Researcher: The target is the Campylobacterota UPF0235 protein NIS_1507: MWYKIEDDQVHMFIKAQPNASKNKIAGILGDSLKIAIKAPAVEGAANKELVKFLSKTFKVAKSDIVFASGETSKRKHIVMPYNKKIDDFIKELTQ

The starting nanobody, numbered sequentially, is: QVQLQESGGGLVQAGGSLRLSCAASGSGILVGDMGWYRQAPGKEREFVAGITFFGDTKYADSVKGRFTISRDNAKNTVYLQMNSLKPEDTAVYYCAVEAGLGYGSGLDDPKSYDYWGQGTQVTVSS

Here is the predicted structure of the unmutated complex.
């Protein structure tokens, strides 16, 4: 499962794909959400760009987006506040 | 990777209505922004309407109040309900879809879309 909801937070398991021409959620791959990231394959740059993208996509403050694990790997465990935009995304994607 | 199938075009009298559909095929595909463009003979292709994954819409001024864009994410299908049709609406209508969900350069920017349909003719006679 690429997500779980606990304690008013969403946990997302994200497979980040750097060196993309633009930021986008590409789809589900197994137990991960694939996200293309317009940033070099340098850990700090890709992570920073991923946080900006998630913040704008889901209307969550960047400071509320936390790496639980995976800062140095392609499969990242991200935690952020659960909100209606995230709920709508999950419902529309998983129907 | 994404295949588009348009339907619903045809000949209609001024004041009439048509409903266009465009289905994006592919199991497990995520389709981001979807839109409709049109091209009349001798004119450049122009934006008609667009819709985000979340249902936010944008319309060209010439169609506001007459056309309604909608989508069914379960079917990866976008619709254009065209009411109060005018002869000036006569064109080939193209659907366009973004591969994946971004918030790129905007619904009315053709560079936002990765796949384009073959087009369906809409002819409005007086």
């Amino acid at each position: 499962m690429w997500y779980k909801i606990e304690d008013d937070q969403v946990h997302m398991f994200i497979k980040a794909q750097p060196n993309a021409s633009k930021n986008k959620i590409a789809g589900i791959l197994g137990d991960s959400l694939k996200i293309a990231i317009k940033a070099p394959a340098v850990e700090g740059a890709a992570n920073k760009e991923l946080v900006k993208f998630l913040s704008k996509t889901f209307k969550v403050a960047k400071s509320d987006i936390v790496f639980a694990s995976g800062e140095t790997s392609k499969r990242k465990h991200i935690v952020m506040p659960y909100n209606k935009k995230i709920d709508d995304f999950i419902k529309e994607l998983t129907q | 990777q994404v295949q588009l199938q348009e339907s619903g075009g045809g000949l209609v009298q001024a004041g009439g209505s048509l409903r266009l559909s465009c289905a994006a095929s592919g199991s497990g595909i995520l389709v981001g922004d979807m839109g409709w463009y049109r091209q009349a003979p001798g004119k450049e292709r122009e934006f008609v309407a667009g819709i985000t994954f979340f249902g936010d819409t944008k319309y060209a001024d010439s169609v506001k109040g007459r056309f309604t864009i909608s989508r069914d994410n379960a079917k990866n299908t976008v619709y254009l309900q065209m009411n109060s049709l005018k002869p000036e609406d006569t064109a080939v209508y193209y659907c366009a879809v973004e591969a994946g969900l971004g918030y790129g350069s905007g619904l009315d920017d053709p560079k936002s879309y990765d796949y384009w349909g073959q087009g369906t003719q809409v002819t409005v006679s007086s």

Modeller: All structures and outcomes here are computed rather than measured.

Researcher: What does F53Q+L101F do to the nanobody?

Modeller: Predicted binding is greatly reduced. Binder F53 in CDR2 rests against the target's helical F89 and E92, while L101 in CDR3 meets target I25 and F89 and pairs backbones with I25. The mutant has no reliable placement. Glutamine may be too polar here, or phenylalanine too bulky.

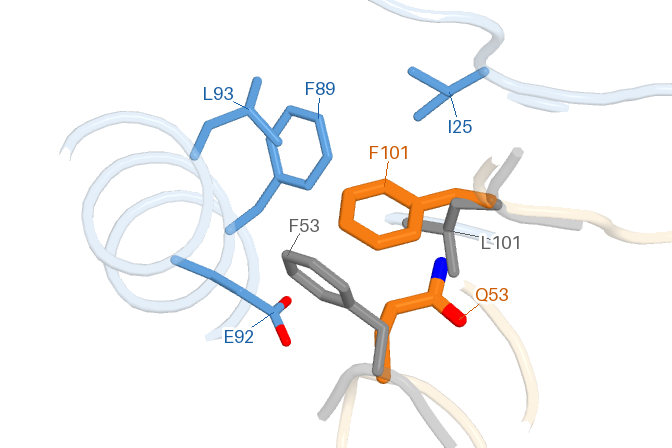
F53Q+L101F near target I25, F89 and E92, with old side chains gray, new ones orange and target residues blue. The close-ups each come from a single predicted structure, whose polar contacts are dashed; a bond that most other predictions lack is treated as absent in the text.

Researcher: And F53K+D114Q?

Modeller: A large predicted loss. Lysine replaces the ring beside target F89, and glutamine removes the charge behind CDR3's salt bridge to target K22. Either could matter, and the pose is too uncertain to show new contacts.

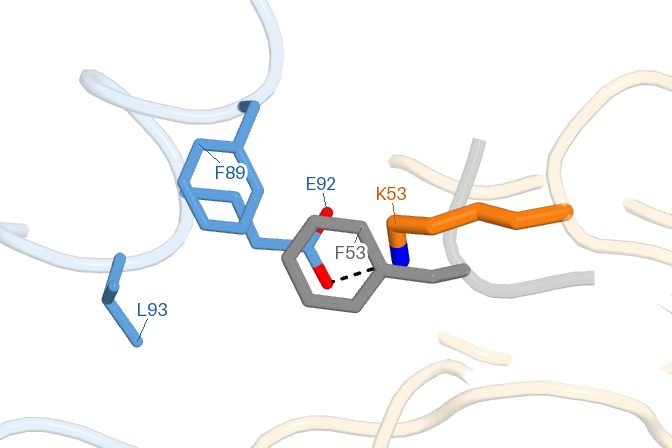
F53K beside target F89, E92 and L93.

Researcher: What about F54P+L101F+Y103L+K111L?

Modeller: The modelled interface deteriorates sharply, leaving no dependable pose. The binder gives up the F54 ring against target K85 and F89, and the Y103 ring against target F53 and K56. Proline also constrains CDR2, while binder K111 has no consistent contact to lose.

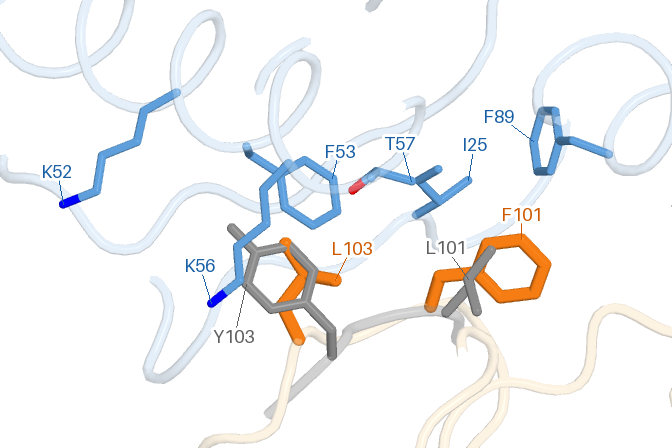
L101F and Y103L near target I25, F53, K56 and F89.

Researcher: How does L101F+Y103W fare?

Modeller: The modelled interaction gets much weaker. Both CDR3 side chains grow where they already meet the target, which might strain the backbone pairing with target I25. Without a credible pose, that remains an inference.

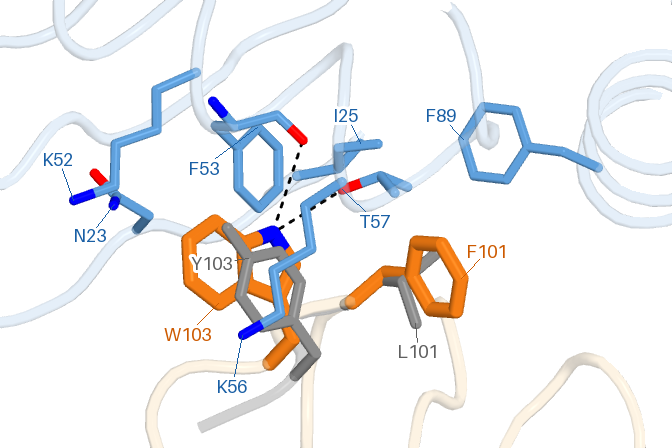
L101F and Y103W among target I25, F53, K56 and F89.

Researcher: What happens with L30F+D56R+G100R+G106F?

Modeller: Predicted binding falls steeply, and the placement becomes uncertain. Binder L30 in CDR1 leans on target L93, D56 grazes target K85, and G100 skims target K24 to A26. The arginines could be repelled by those lysines, and replacing glycines may restrict CDR3.

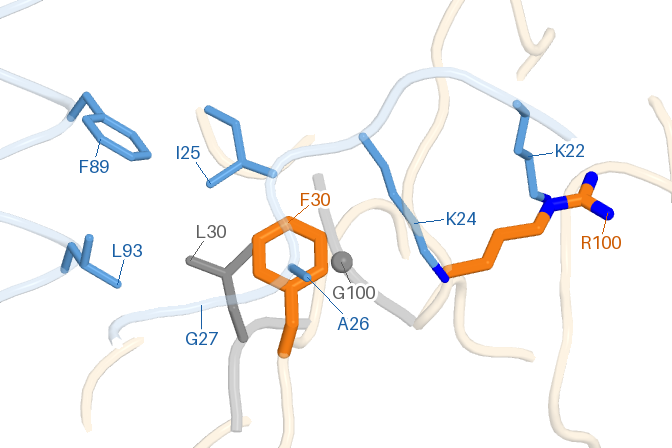
L30F and G100R, overlaid on the earlier pose, near target K24, I25 and L93.

Researcher: And L30I+Y103Q?

Modeller: Predicted binding is improved, and this becomes the working design. Binder I30 keeps the contact with target L93 and adds target G27, so its branched shape may fit better. Q103 still lies against target F53 and K56, suggesting that an aromatic ring is dispensable there. Neither mutation can take the credit alone.

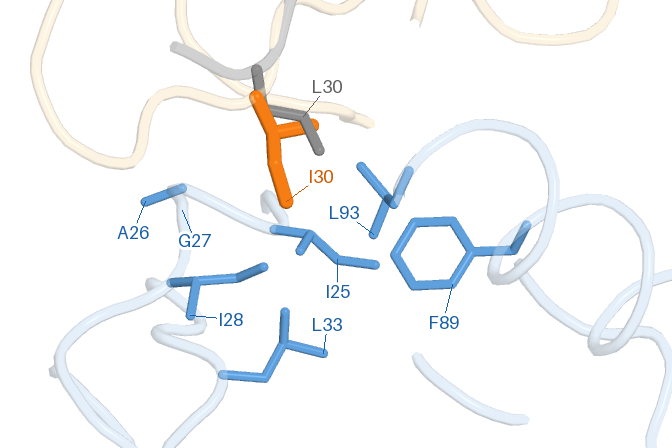
L30I near target I25, G27 and L93.

Researcher: What does G28H+F54R do on that background?

Modeller: It brings a large predicted loss, with no settled pose. Binder G28 makes a backbone hydrogen bond with target I28, which may depend on glycine's flexibility. Binder F54 lies against target K85, D88 and F89, where arginine offers a possible charge partner for D88 but sacrifices the ring.

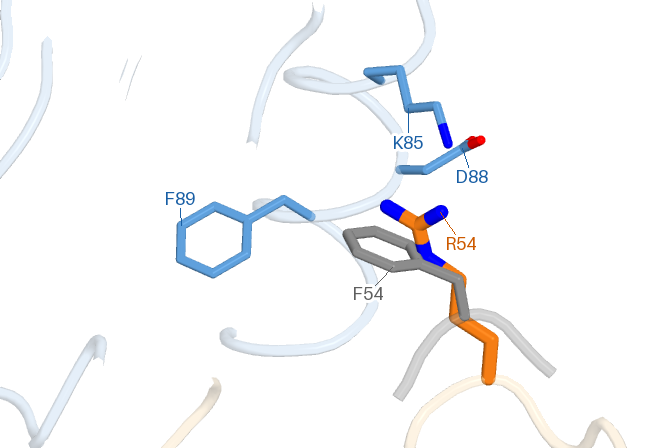
F54R beside target K85, D88 and F89.

Researcher: How about I30F+F53V+G100D+G102I?

Modeller: The modelled interface is far poorer, and the nanobody cannot be placed reliably. Binder I30 and F53 both touch target L93, and one grows while the other shrinks. The CDR3 glycines skirt the target around K24, where side chains might crowd the backbone.

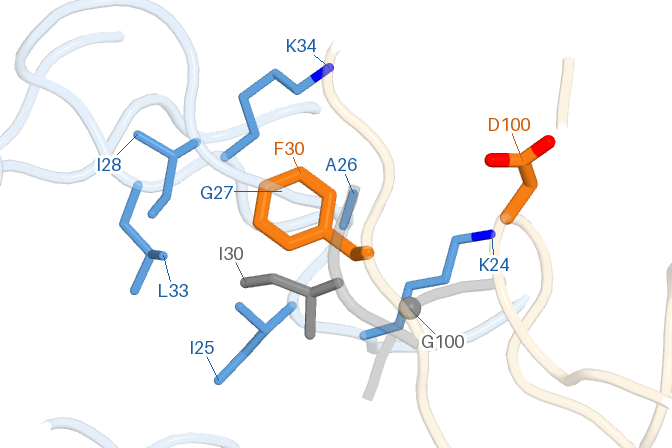
I30F and G100D, overlaid on the earlier pose, near target K24, I25 and G27.

Researcher: And I30F+Q103Y?

Modeller: Predicted binding is strongly reduced. Binder F30 adds target I25 and A26 to G27 and L93, and Y103 has the same partners as glutamine. However, binder G28 loses its backbone bond to target I28, and framework A74 leaves target Q95. The ring may gain its contacts by displacing CDR1, though the tyrosine could contribute to the loss.

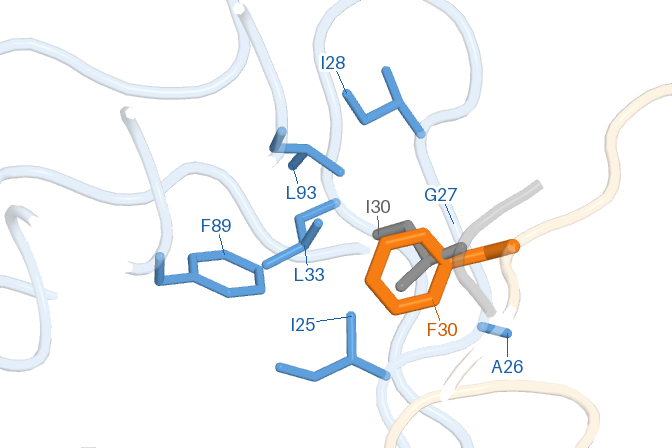
I30F near target I25, A26, G27 and L93.

Researcher: What comes of I30H+S112W?

Modeller: A much weaker modelled interaction, with no trustworthy pose. Histidine puts a polar ring where isoleucine meets target G27 and L93. Tryptophan adds considerable bulk to CDR3 where serine only brushes target K22. Either could spoil the fit.

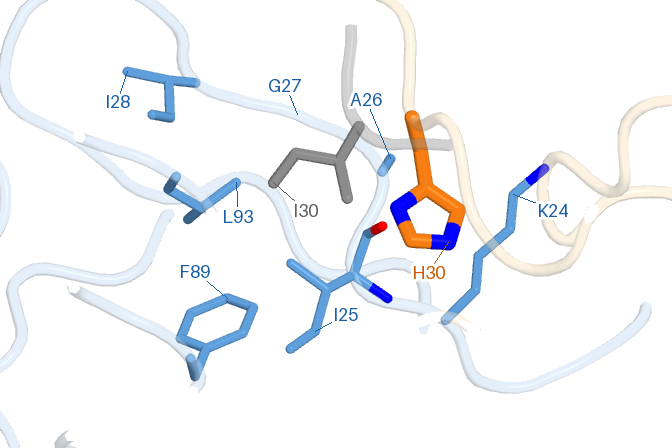
I30H, overlaid on the earlier pose, near target I25, G27 and L93.

Researcher: What about F54R+G100D+G102E+Q103N?

Modeller: The predicted loss is large, and the pose is unresolved. The binder again loses its ring against target F89, and shortens the side chain against target F53 and K56. Acids near target K24 look complementary, but they replace glycines that CDR3 may need for its shape.

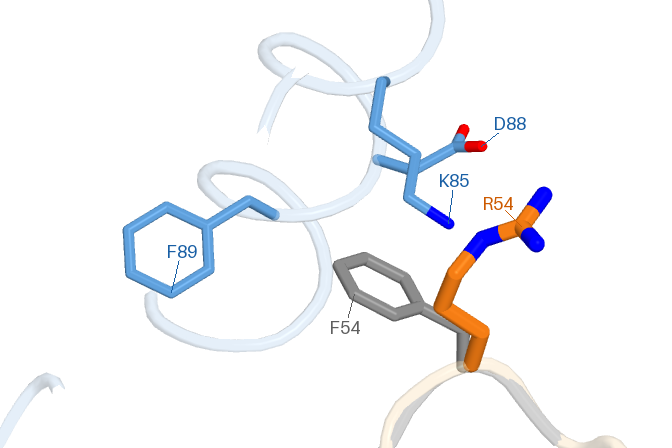
F54R, overlaid on the earlier pose, beside target K85, D88 and F89.

Researcher: And G28N+F53N+E98V+L101V?

Modeller: The modelled interface deteriorates badly. Valine cannot keep binder E98's salt bridge to target K22, binder positions 53 and 101 offer less hydrophobic surface to target F89, and the glycine bonded to target I28 is replaced. No clear pose emerges to separate these effects.

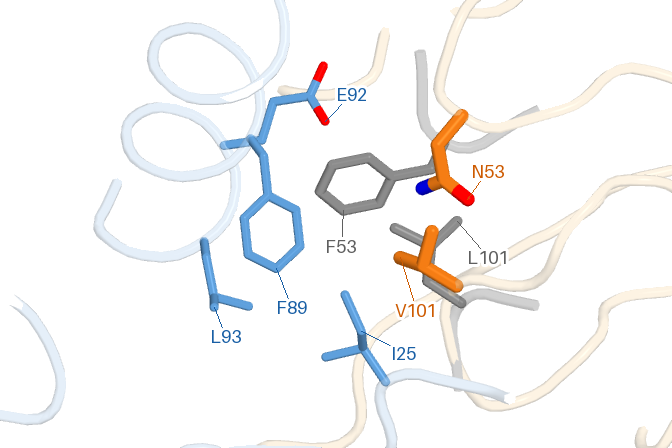
F53N and L101V near target I25, F89 and E92.

Researcher: How does F54Y+E98D+A99L+L101A do?

Modeller: Predicted binding drops sharply, without a convincing placement. Aspartate has less reach toward target K22, and alanine strips away most of the side chain against target I25 and F89. Leucine might disturb binder A99's backbone bond to target K24, while tyrosine adds a hydroxyl near target D88.

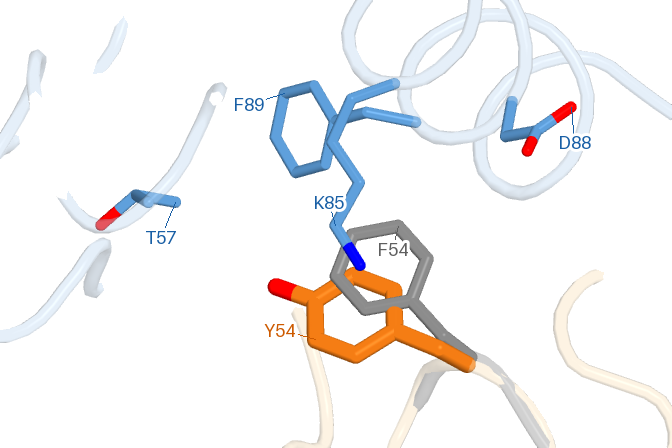
F54Y, overlaid on the earlier pose, near target K85, D88 and F89.

Researcher: And I30N+F54S?

Modeller: The modelled interaction weakens greatly, and no firm pose remains. Polar side chains replace the hydrophobic ones against target L93 and F89, probably leaving that helix poorly covered.

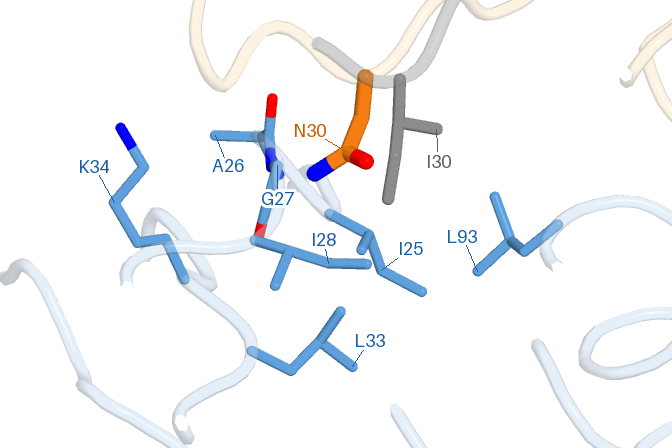
I30N, overlaid on the earlier pose, near target I25, G27 and L93.

Researcher: What does I29A+F53W+A99I+L101Y give?

Modeller: A large predicted loss and an uncertain placement. Binder I29 has no lasting target contact, but the other positions all gain bulk at the interface. Tryptophan and tyrosine may compete for space around target F89, and isoleucine could hinder the backbone bond to target K24.

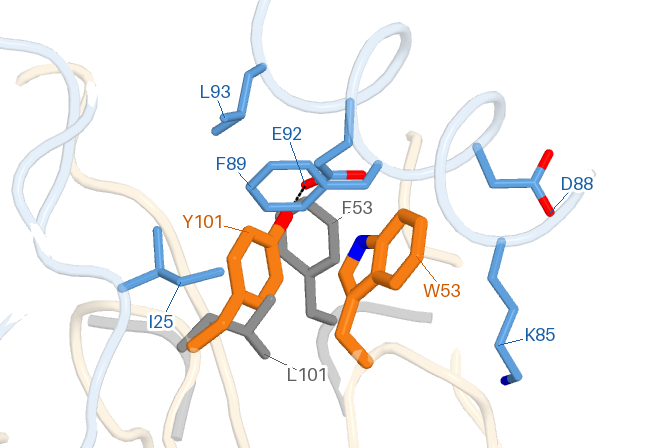
F53W and L101Y near target I25, F89 and E92.

Researcher: What about T52S+L101R+Q103D+S105T?

Modeller: The modelled interface improves, making this the working design. Binder R101 keeps the backbone pairing with target I25 and trades leucine's hydrophobic contacts for a salt bridge to target E92. D103 stays against target F53, hydrogen-bonds to the backbone and side chain of target N23, and forms a salt bridge with target K38. T105 now hydrogen-bonds to target K22 and K38, while S52 still has no regular contact.

The pose also shifts. Binder G28 switches its backbone bond from target I28 to Q95, I30 moves from target G27 toward E92, and D33 gains a salt bridge to target K22. Binder F53 leaves target F89. Matched charges and new hydrogen bonds plausibly explain the gain, although no mutation is isolated.

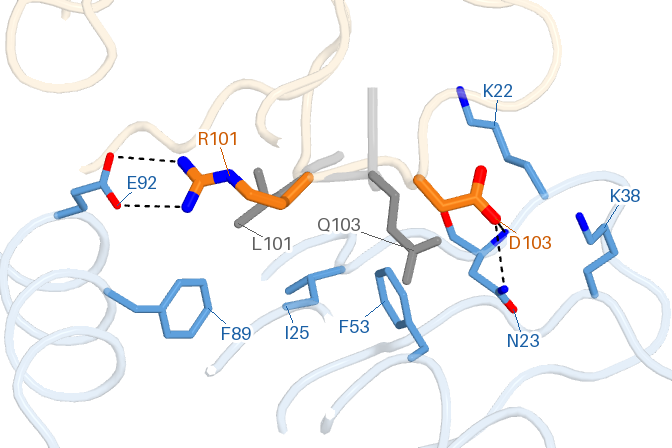
L101R and Q103D among target N23, I25, K38 and E92.

Researcher: And I29D+F54L+E98N+D114E from there?

Modeller: Predicted binding is heavily reduced, with no secure pose. Asparagine removes binder E98's salt bridge to target K22, and D29 brings an acid near target E92. Leucine replaces the F54 ring, which now lies against target K56 and T57. Binder D114 only grazes target K24, so its role is unclear.

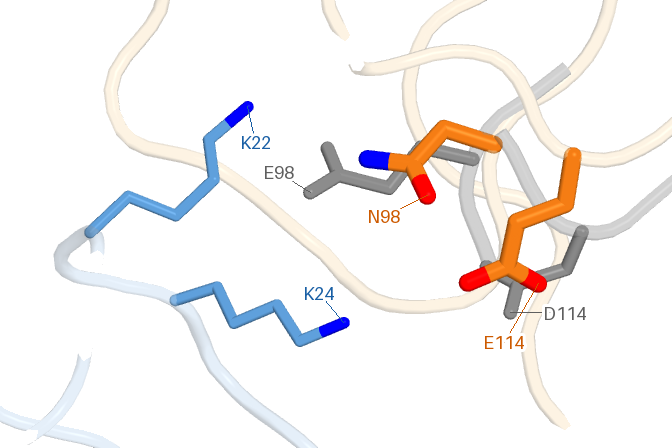
E98N and D114E near target K22 and K24.

Researcher: What happens with I30F+R101L?

Modeller: The modelled interaction gets weaker. Binder L101 keeps the backbone pairing and touches target I25, T57 and F89, but the salt bridge to target E92 is gone. Binder F30 retains target F89 and L93 while losing I25 and E92. The pose shifts, bringing binder F53 back to target F89 but breaking the binder's G28 bond to target Q95 and its D33 bridge to target K22. The added hydrophobic contacts apparently fail to repay the polar ones.

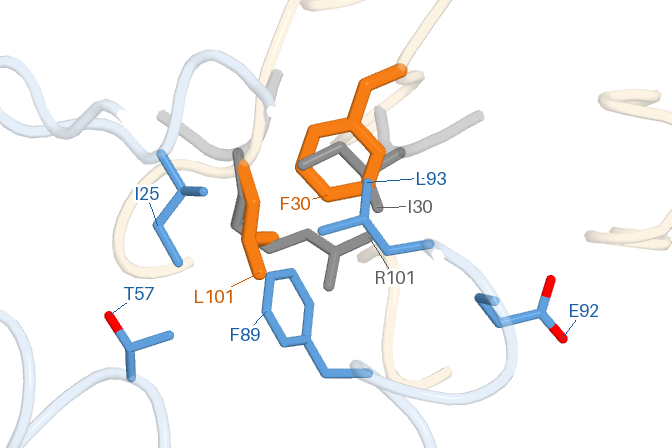
I30F and R101L near target I25, F89, E92 and L93.

Researcher: And S27G+G28V+I30E+G104K?

Modeller: A large predicted loss, with no reliable pose. Glutamate puts a charge where binder I30 meets target I25, F89, L93 and the acidic E92. Changing binder S27 and G28 may upset the backbone bond to target Q95, and K104 brings a like charge toward target K22.

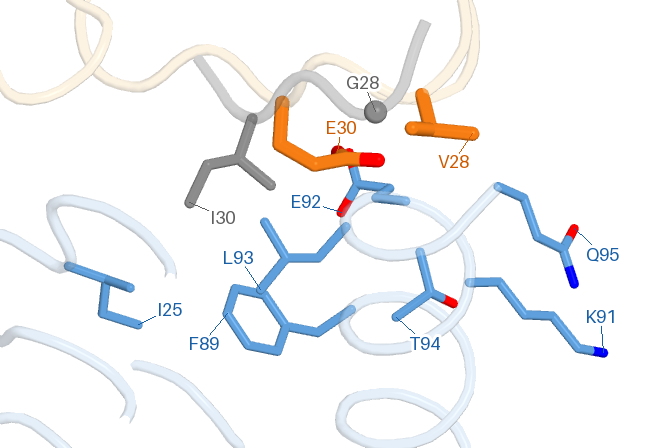
G28V and I30E, overlaid on the earlier pose, near target F89, E92, L93 and Q95.

Researcher: Which design is best overall?

Modeller: The working design, carrying L30I+T52S+L101R+Y103D+S105T. Its predicted binding is greatly improved over the start, with moderate confidence in the interface.

Its sequence is: QVQLQESGGGLVQAGGSLRLSCAASGSGIIVGDMGWYRQAPGKEREFVAGISFFGDTKYADSVKGRFTISRDNAKNTVYLQMNSLKPEDTAVYYCAVEAGRGDGTGLDDPKSYDYWGQGTQVTVSS

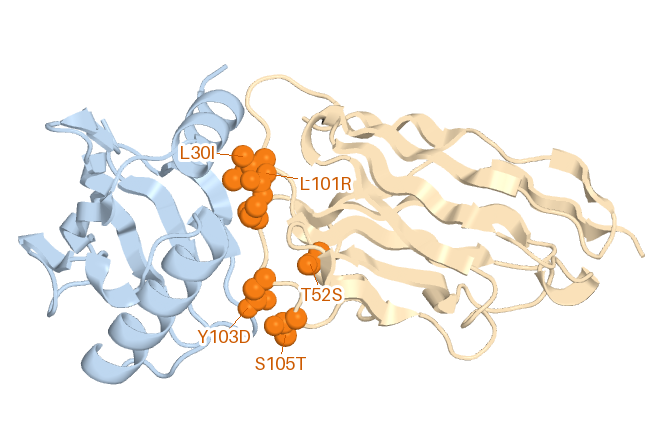
The final complex, with the target pale blue, the binder pale orange and side chains that differ from the start as orange spheres.

Researcher: What does this target want from a binder?

Modeller: The predictions favor a CDR3 that hydrogen-bonds along target K22 to I25, through the backbones of binder A99, R101, D103 and T105. They favor matched charges around it: binder D33 and E98 for target K22, D103 for target K38, D56 for target K56, and R101 for target E92. Threonine at binder 105 also reaches target K38.

Alongside these, they favor isoleucine at binder 30 against target I25, F89 and L93, phenylalanine at 54 against target K56 and T57, and glycine at 28 for the backbone bond to target Q95.

They disfavor rings or polar residues at binder 30, aromatics at 101, and replacing F53, F54, E98 or the CDR3 glycines. Since these mutations all come in combinations, each is a caution rather than a firm rule.